The target is a putative pterin-4-alpha-carbinolamine dehydratase.

Target sequence: MSLADNKCIPCRGGVPPLTESQAMNLLGQLDSSWELTNSATHLQRSYLFKNFVHAMDFANKLADVAEEEGHHPELHIGWGKCTVDLWTHKINGLTESDFFLAAKSDRVLEIVRSATEGIQP

Starting antibody Fv, numbered sequentially along each chain: VH: EVQLVQSGAEVKKPGSSVKVSCKASGGSSSDYGISWVRQAPGQGLEWMGVIFIFVDRTDYAQKFQGRVTITADESTSTAYMELSSLRSEDTAVYYCARGWTPLSTGDLHYWGQGTLVTVSS VL: NFMLTQPHSVSESPGKTVTISCTRSSGGIGYGPVQWYQQRPGSAPTTVIYRNNKRPSGVPDRFSGSIDSSSNSASLTISGLKTEDEADYYCQSHKNSNNAIVFGGGTKLTVL

Co-folded model of the target and the binder:
């Protein structure tokens, strides 16, 4: 079962953030490009694209997934690049949902990449 | 099966340039990162930079910024590394390497056979 | 920026177990996944461990990888040592800035 197959669960607060050890274990299940940042309170990946329009297309498709899941990243978008920064704001730390959305972001990349190259997924 | 085949050994004089090629076969490598890694005699592995052919993006290690140029020809599935202003310290085996998954930046898995570049007066 | 530090050399007898350490200088060792490469003389590196503890197909299960937050290090453990395991071993991680790949300094394993 892939992390991307799990539903994001809204955080009600009062739930402790994942420990550093728990976050590291989940990180090992993601693409090697993901890293923990801000003393293991954030989860981050930068995605590369040909130009700004392709970066925006990825971001818009990811936004659709985030709205459906009820869990939202912070995005930094520039020419040919979209950085996805994930954490759970209510607890200022990481939950499993951050890792689930990270895996779903990688699936969005596959959809965008396959459409651009004409390669059947 | 993915294979990376590099150009042959070269002997160069100080102050000249060298351009090493790395041809990918056994599948498309155009949306994978192709990294260049060198190894001086008796020394460790040193990452030089990466190109993502499909998105035409390059990044260089700070040590080589200004002396290395990494390019690619998508039509031939070939990446190139050019190192200028050669010195005796640039004598090394130069490897190209590719990661596991498309557009991933975190790992290397497929390696070329290496190209010995000897810089001698 | 961070560095990965490995012992310069280790040695052990056939049939025994060896552990090669990889210590990260700043930030947590597990903040980026750790890979391990084997390099025999005259050959390109090959992957023996990826994403901290996973083995590629064809790598014997006597190779294992682990992360230890308390020592801020990764470890490659090779049990049941064989003479064919004599090689240089490199740990590797990455950082998002410049899409940079960071290698440890390498460890020469001698099987005596």
């Amino acid at each position: 079962m892939s992390l991307a197959d799990n539903k994001c669960i809204p955080c009600r607060g009062g739930v402790p953030p994942l420990t550093e050890s728990q976050a590291m274990n989940l990180l090992g299940q993601l693409d090697s490009s993901w890293e923990l940042t801000n003393s293991a309170t954030h989860l981050q990946r930068s995605y590369l694209f040909k130009n700004f329009v392709h970066a925006m297309d990825f971001a818009n498709k990811l936004a659709d997934v985030a709205e459906e899941e009820g869990h939202h990243p912070e995005l930094h978008i520039g020419w040919g690049k979209c950085t996805v920064d994930l954490w759970t704001h209510k607890i200022n730390g990481l939950t499993e949902s951050d890792f689930f959305l990270a895996a779903k972001s990688d699936r969005v990349l596959e959809i965008v990449r396959s459409a651009t190259e004409g390669i059947q997924p | 099966e993915v294979q990376l085949v590099q150009s042959g050994a070269e002997v160069k004089k100080p102050g000249s340039s060298v351009k090493v090629s790395c041809k990918a076969s056994g599948g498309s490598s155009s949306d994978y990162g192709i990294s260049w890694v060198r190894q001086a005699p008796g020394q460790g592995l040193e990452w030089m930079g990466v190109i993502f052919i499909f998105v035409d993006r390059t990044d260089y290690a700070q040590k080589f910024q200004g002396r290395v140029t990494i390019t690619a020809d998508e039509s031939t599935s070939t990446a190139y590394m050019e190192l200028s202003s050669l010195r005796s310290e640039d004598t090394a085996v130069y490897y190209c390497a590719r990661g596991w998954t498309p557009l991933s930046t975190g790992d290397l898995h497929y390696w070329g056979q290496g190209t010995l570049v000897t810089v001698s007066s | 920026n961070f560095m990965l530090t490995q012992p310069h050399s280790v040695s052990e007898s056939p049939g025994k177990t060896v552990t090669i350490s990889c210590t990260r200088s700043s930030g947590g060792i597990g903040y980026g996944p750790v890979q391990w490469y084997q390099q025999r003389p005259g050959s390109a590196p090959t992957t023996v461990i990826y994403r901290n503890n996973k083995r590629p197909s064809g790598v014997p299960d006597r190779f294992s990888g682990s992360i230890d937050s308390s020592s801020n290090s990764a470890s490659l453990t090779i049990s049941g040592l064989k003479t064919e395991d004599e090689a240089d071993y490199y740990c590797q991680s990455h950082k998002n800035s410049n899409n940079a790949i960071v290698f440890g300094g390498g460890t020469k394993l001698t099987v005596l």

The structures and binding effects described here, however plausible, are computed predictions, not measurements.

How would you characterise the predicted effect of VH S104D on binding, with the starting design as the reference?

Result: Strongly unfavourable. In CDR-H3, Ser104 hydrogen-bonds to target Asp31 and Ser33, whereas the aspartate design cannot be placed reliably on the target. A carboxylate here probably repels target Asp31.

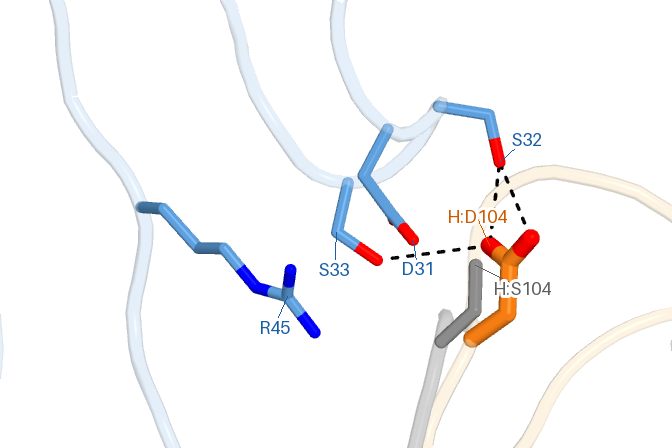
VH S104D beside target Asp31, Ser32, Ser33 and Arg45, with the old side chain gray, the new one orange and target residues blue. In every panel, a dashed line is a polar contact in that particular model; the discussion ignores those that don't recur across predictions.

What is your verdict on VL G32N: a help, a hindrance or neither?

Result: A major predicted hindrance. This CDR-L1 glycine only grazes target Leu27, and asparagine leaves no dependable binding arrangement. The loop may need glycine's small size or backbone freedom.

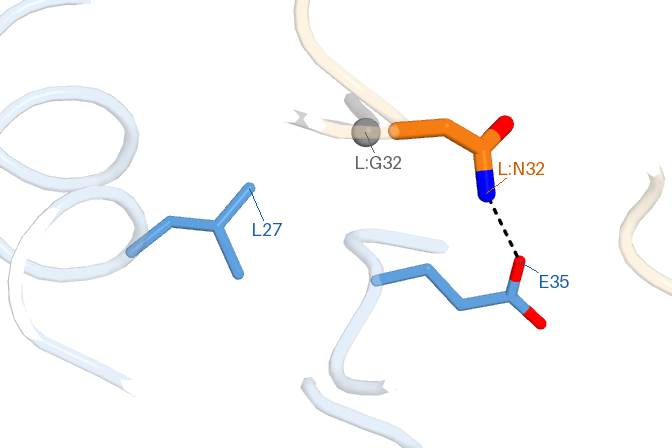
VL G32N near target Leu27 and Glu35.

Is binding diminished in the VH V55A design?

Result: No, predicted binding is about the same. In CDR-H2, Val55 rests against target Leu48, Phe49 and Lys50. Alanine keeps the two hydrophobic partners, which apparently suffices, although VH Thr101 also loses its hydrogen bond to target Asp31. The reference keeps valine.

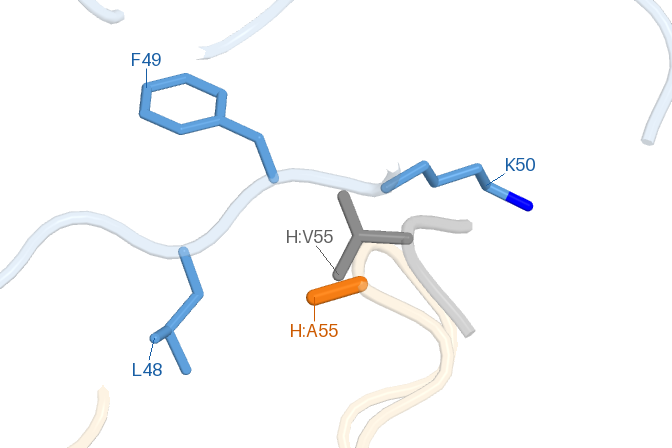
VH V55A beside target Leu48, Phe49 and Lys50.

What effect would you expect from VL Y31F?

Result: Predicted binding suffers badly. Tyr31 of CDR-L1 nestles among target Glu20, Leu36, Ser39 and Ala40, hydrogen-bonding to Glu20 and the Ala40 backbone. Phenylalanine lacks only the hydroxyl yet yields no convincing complex, suggesting that this group anchors the loop.

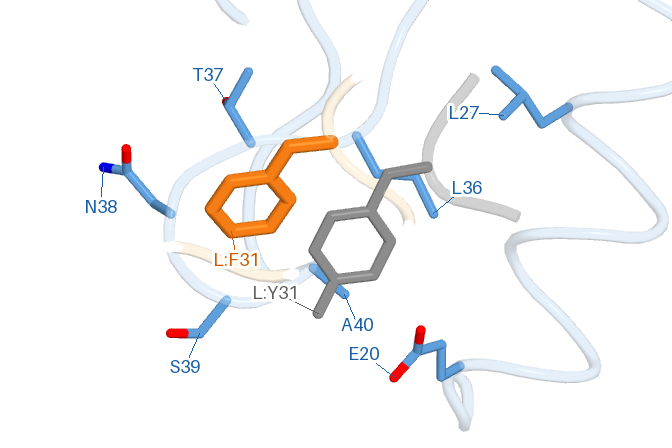
VL Y31F among target Glu20, Leu36, Ser39 and Ala40.

Does VL N96R help binding, hinder it or do neither?

Result: It greatly hinders modelled binding. In CDR-L3, Asn96 hydrogen-bonds to target Glu35 and Gln44. Arginine forms a salt bridge with Glu35 and bonds to target Gln44 and Ser46, while VH Ser104 loses its bond to target Ser33. These mostly attractive contacts do not explain so large a decline.

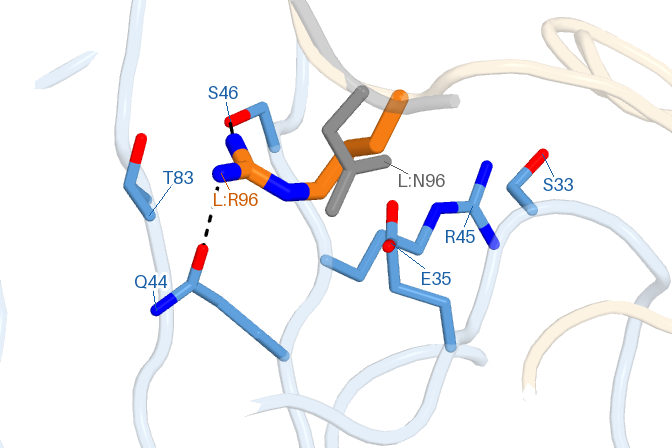
VL N96R beside target Glu35, Gln44, Arg45 and Ser46.

Does VL K54N diminish binding?

Result: No, predicted binding is enhanced, and this design becomes the reference. Lysine and asparagine at this CDR-L2 position both hydrogen-bond to the backbone of target Gly28. Elsewhere, VL Arg51 gains contact with target Asp31 and VL Ser69 bonds to target Glu20, while VH Phe54 leaves target Lys50. The shorter side chain may let VL settle closer.

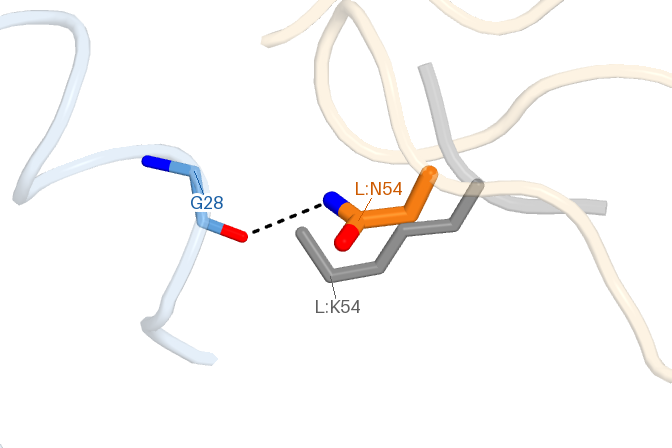
VL K54N beside target Gly28.

How would you describe the effect of VH S28I?

Result: Neutral, with computed binding essentially unaltered. Neither residue at this CDR-H1 position makes lasting contact with the target, and the change is not kept.

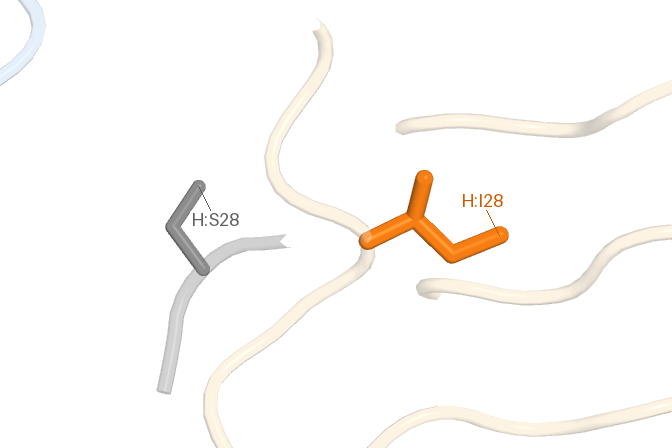
VH S28I, with the old binder overlaid on the new pose and no target residue close enough to draw.

With VL K54N in place, is VL G32N a help, a hindrance or neither?

Result: A predicted hindrance. Asparagine hydrogen-bonds to target Glu35, which glycine only brushes, but VL Tyr31 and Ser69 both lose their bonds to target Glu20. Making room for a side chain seems to cost more than the new bond returns.

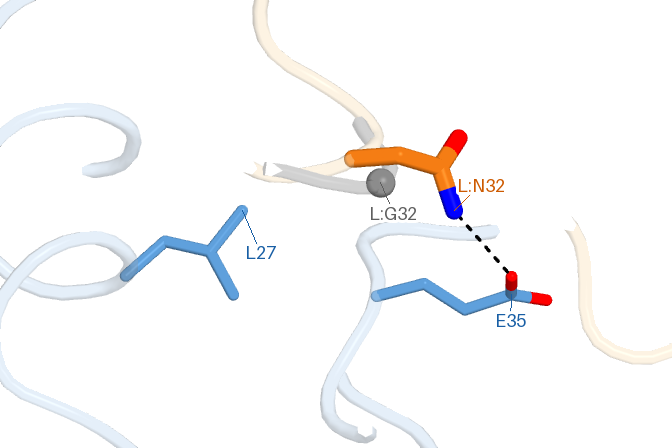
VL G32N alongside target Leu27 and Glu35.

Is binding weaker with VH I53P?

Result: No, it is predicted to be stronger, and the change joins the reference. Neither residue at this CDR-H2 position steadily touches the target, and the new contact lies elsewhere, between VL Tyr31 and target Met24. Proline may stiffen its loop usefully, but the contacts leave the cause open.

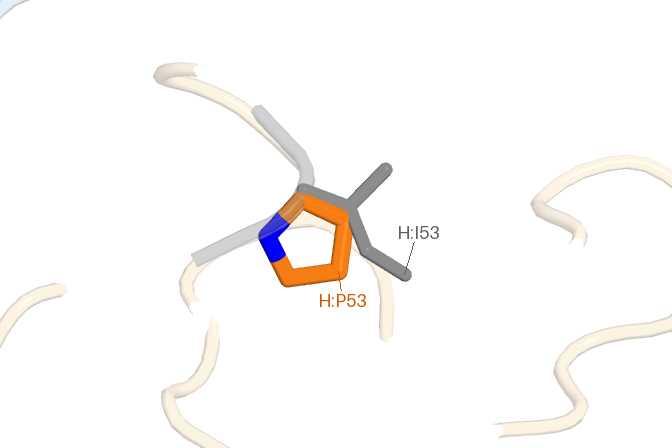
VH I53P, with no target residue close enough to draw.

How would you characterise VL Y31F in this reference?

Result: Strongly unfavourable for predicted binding. Phenylalanine preserves the ring's packing, now including target Met24, and the main-chain hydrogen bond with target Leu36. Only the bond to target Glu20 disappears, which points directly to the value of the hydroxyl.

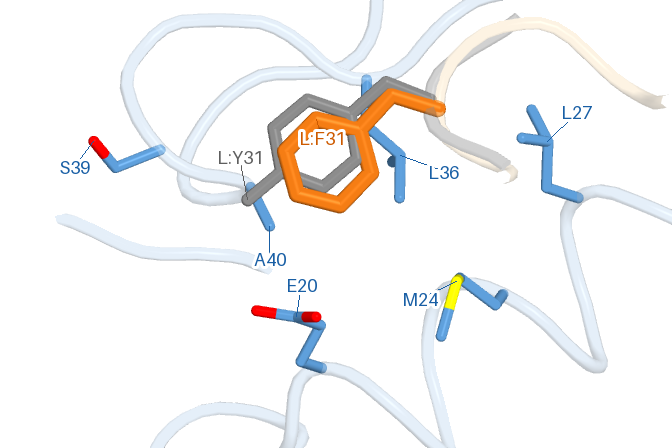
VL Y31F among target Glu20, Met24, Leu36 and Ala40.

What is your verdict on VL H94Y?

Result: A severe hindrance to modelled binding. His94 of CDR-L3 hydrogen-bonds to the backbone of target Ser32 and lies against Ser33. Tyrosine scarcely meets either, and VL Tyr31 loses contact with target Met24. The larger ring probably fits poorly against this target loop.

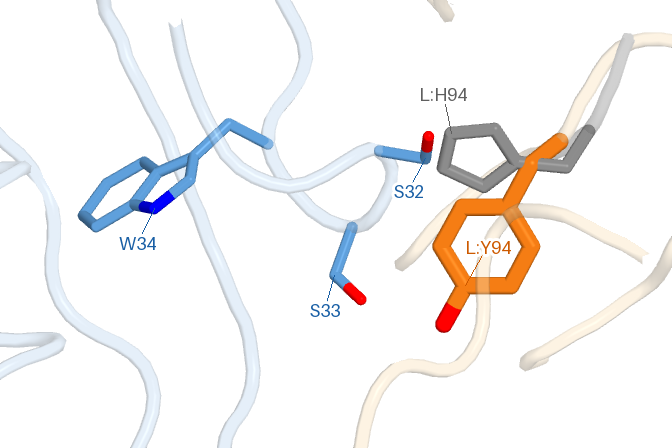
VL H94Y beside target Ser32, Ser33 and Trp34.

Is binding diminished by VH W100L together with VL G28R/N53S?

Result: No, predicted binding improves, and all three changes enter the reference. VL Asn53 only skims target Asn25, and none of the new residues holds a steady target contact, so the gain is unexplained and no single change can take credit. VL His94 also loses its bond to target Ser32, suggesting that tyrosine's penalty there involves more than that bond.

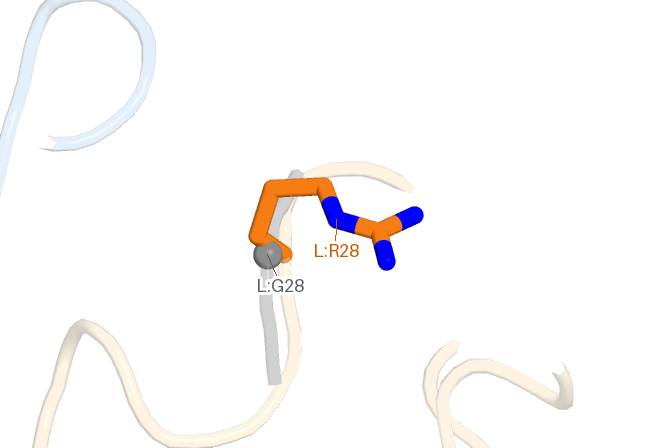
VL G28R, with no target residue close enough to draw.

What effect does VL Y31K have on binding?

Result: An unfavourable one, as modelled. Lysine forms a salt bridge with target Glu20 and keeps the main-chain bond to Leu36, but gives up tyrosine's packing against target Met24 and Ser39. The site appears to favour both a broad ring and a polar tip.

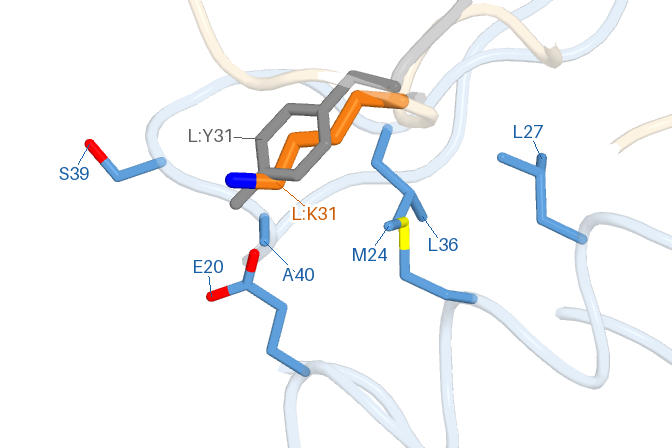
VL Y31K among target Glu20, Met24, Leu36 and Ser39.

Would you call VL G30E a help, a hindrance or neither?

Result: A large predicted hindrance. This CDR-L1 glycine lightly touches target Met24 and Leu27, and the glutamate design finds no trustworthy placement. Crowding near those hydrophobic residues, or repulsion from target Glu20, could be responsible.

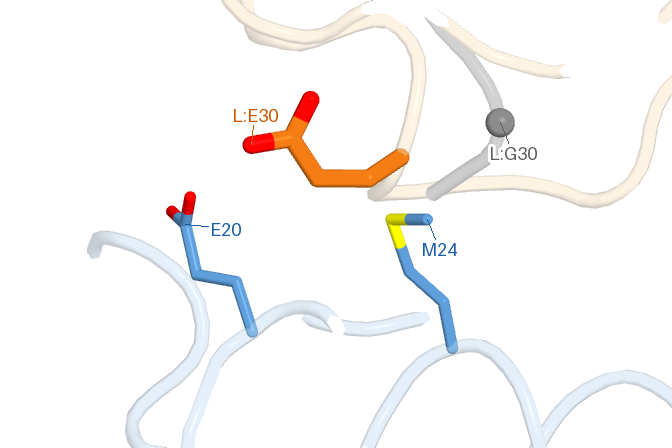
VL G30E near target Glu20 and Met24.

Is binding reduced in the VH P102E design?

Result: Yes, predicted binding is reduced. Pro102 of CDR-H3 presses against target Arg113, which glutamate hardly reaches despite its opposite charge. Hydrogen bonds from VH Ser104 to target Ser33 and from VL Arg51 to target Ser32 also vanish, so proline may be holding the loop in shape.

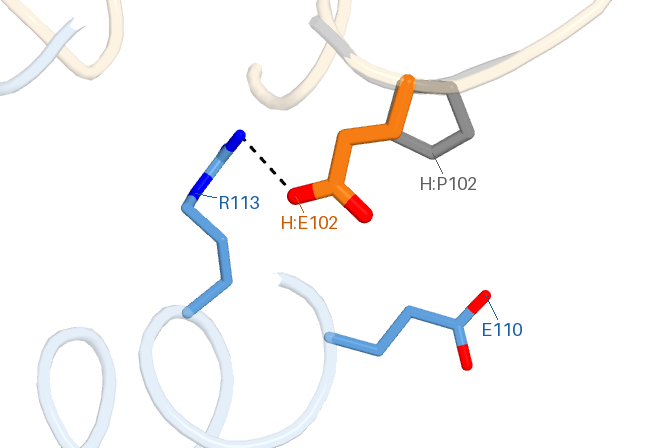
VH P102E near target Glu110 and Arg113.

How would you characterise VH V55N/D107L combined with VL I29M?

Result: Computed binding suffers greatly. VH Asn55 trades packing against target Leu48 and Phe49 for a bond to the Phe49 backbone and contact with Lys50. VH Leu107, in CDR-H3, loses aspartate's hydrogen bond to target Ser32, and VL Arg51 loses its own. VL position 29 stays in marginal contact with target Met24. Stripping Ser32 of polar partners is a plausible cause, but the effects cannot be separated.

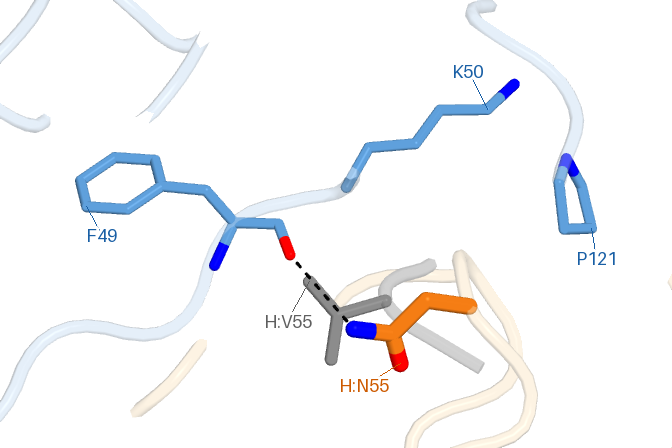
VH V55N near target Phe49, Lys50 and Pro121, with the old binder overlaid on the new pose.

Is VH T101V/T105N with VL R51D a help, a hindrance or neither?

Result: A major predicted hindrance. In CDR-H3, Val101 touches target Asp31 without threonine's hydrogen bond, and Asn105 keeps only the main-chain bond to target Ser33. In CDR-L2, Asp51 loses arginine's bonds to target Leu30 and Ser32 and brings negative charge near target Asp31. Any of these could contribute.

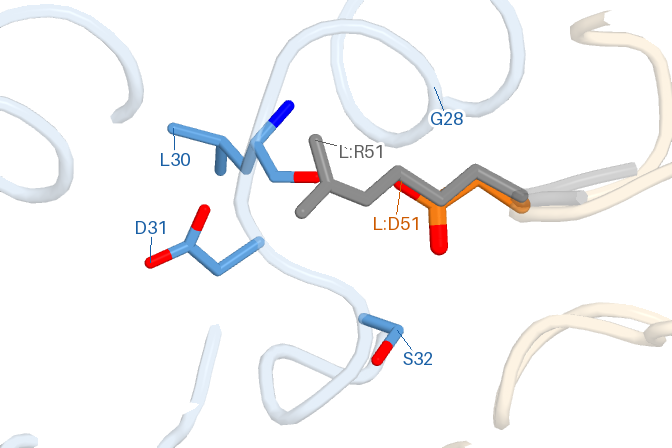
VL R51D beside target Gly28, Leu30, Asp31 and Ser32.

The best design overall carries VH I53P/W100L and VL G28R/N53S/K54N, and is predicted to bind far better than the start.

Final sequence: VH: EVQLVQSGAEVKKPGSSVKVSCKASGGSSSDYGISWVRQAPGQGLEWMGVIFPFVDRTDYAQKFQGRVTITADESTSTAYMELSSLRSEDTAVYYCARGLTPLSTGDLHYWGQGTLVTVSS VL: NFMLTQPHSVSESPGKTVTISCTRSSGRIGYGPVQWYQQRPGSAPTTVIYRNSNRPSGVPDRFSGSIDSSSNSASLTISGLKTEDEADYYCQSHKNSNNAIVFGGGTKLTVL

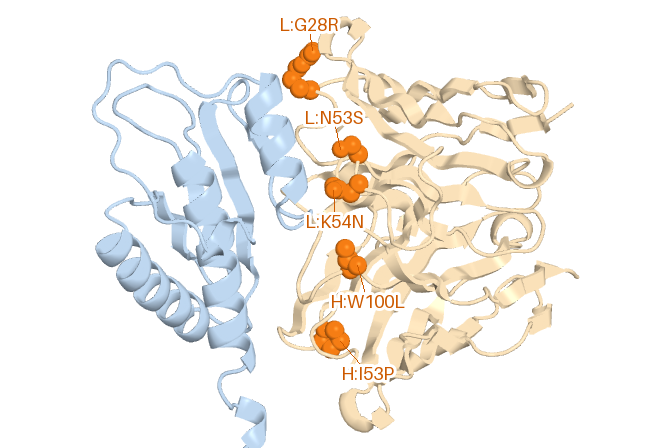
The whole final complex, with the target pale blue, the binder pale orange and side chains that differ from the start as orange spheres.

The predictions favour a binder that surrounds the target's Asp31, Ser32 and Ser33 with hydrogen-bonding groups: hydroxyls at VH Thr101, Ser104 and Thr105, supported by VH Asp107 and VL Arg51, although only Ser104 is tested alone. They also favour tyrosine at VL 31, with its ring against target Met24 and Leu36 and its hydroxyl on Glu20. Asparagine suits VL 54 and 96 better than the long basic residues compared with it, and histidine suits VL 94 better than tyrosine.

Nonpolar contact comes from VH Pro102 and Leu103 against the target helix bearing Arg113, and from VH Phe52 and Val55 against target Leu48, with alanine tolerated at VH 55. The predictions argue against acidic residues at VH 102, VH 104 and VL 30, and for keeping the glycines on either side of VL Tyr31. Modelled gains come from the edge of the interface and from loop positions with little or no target contact, while the central side chains stay unchanged.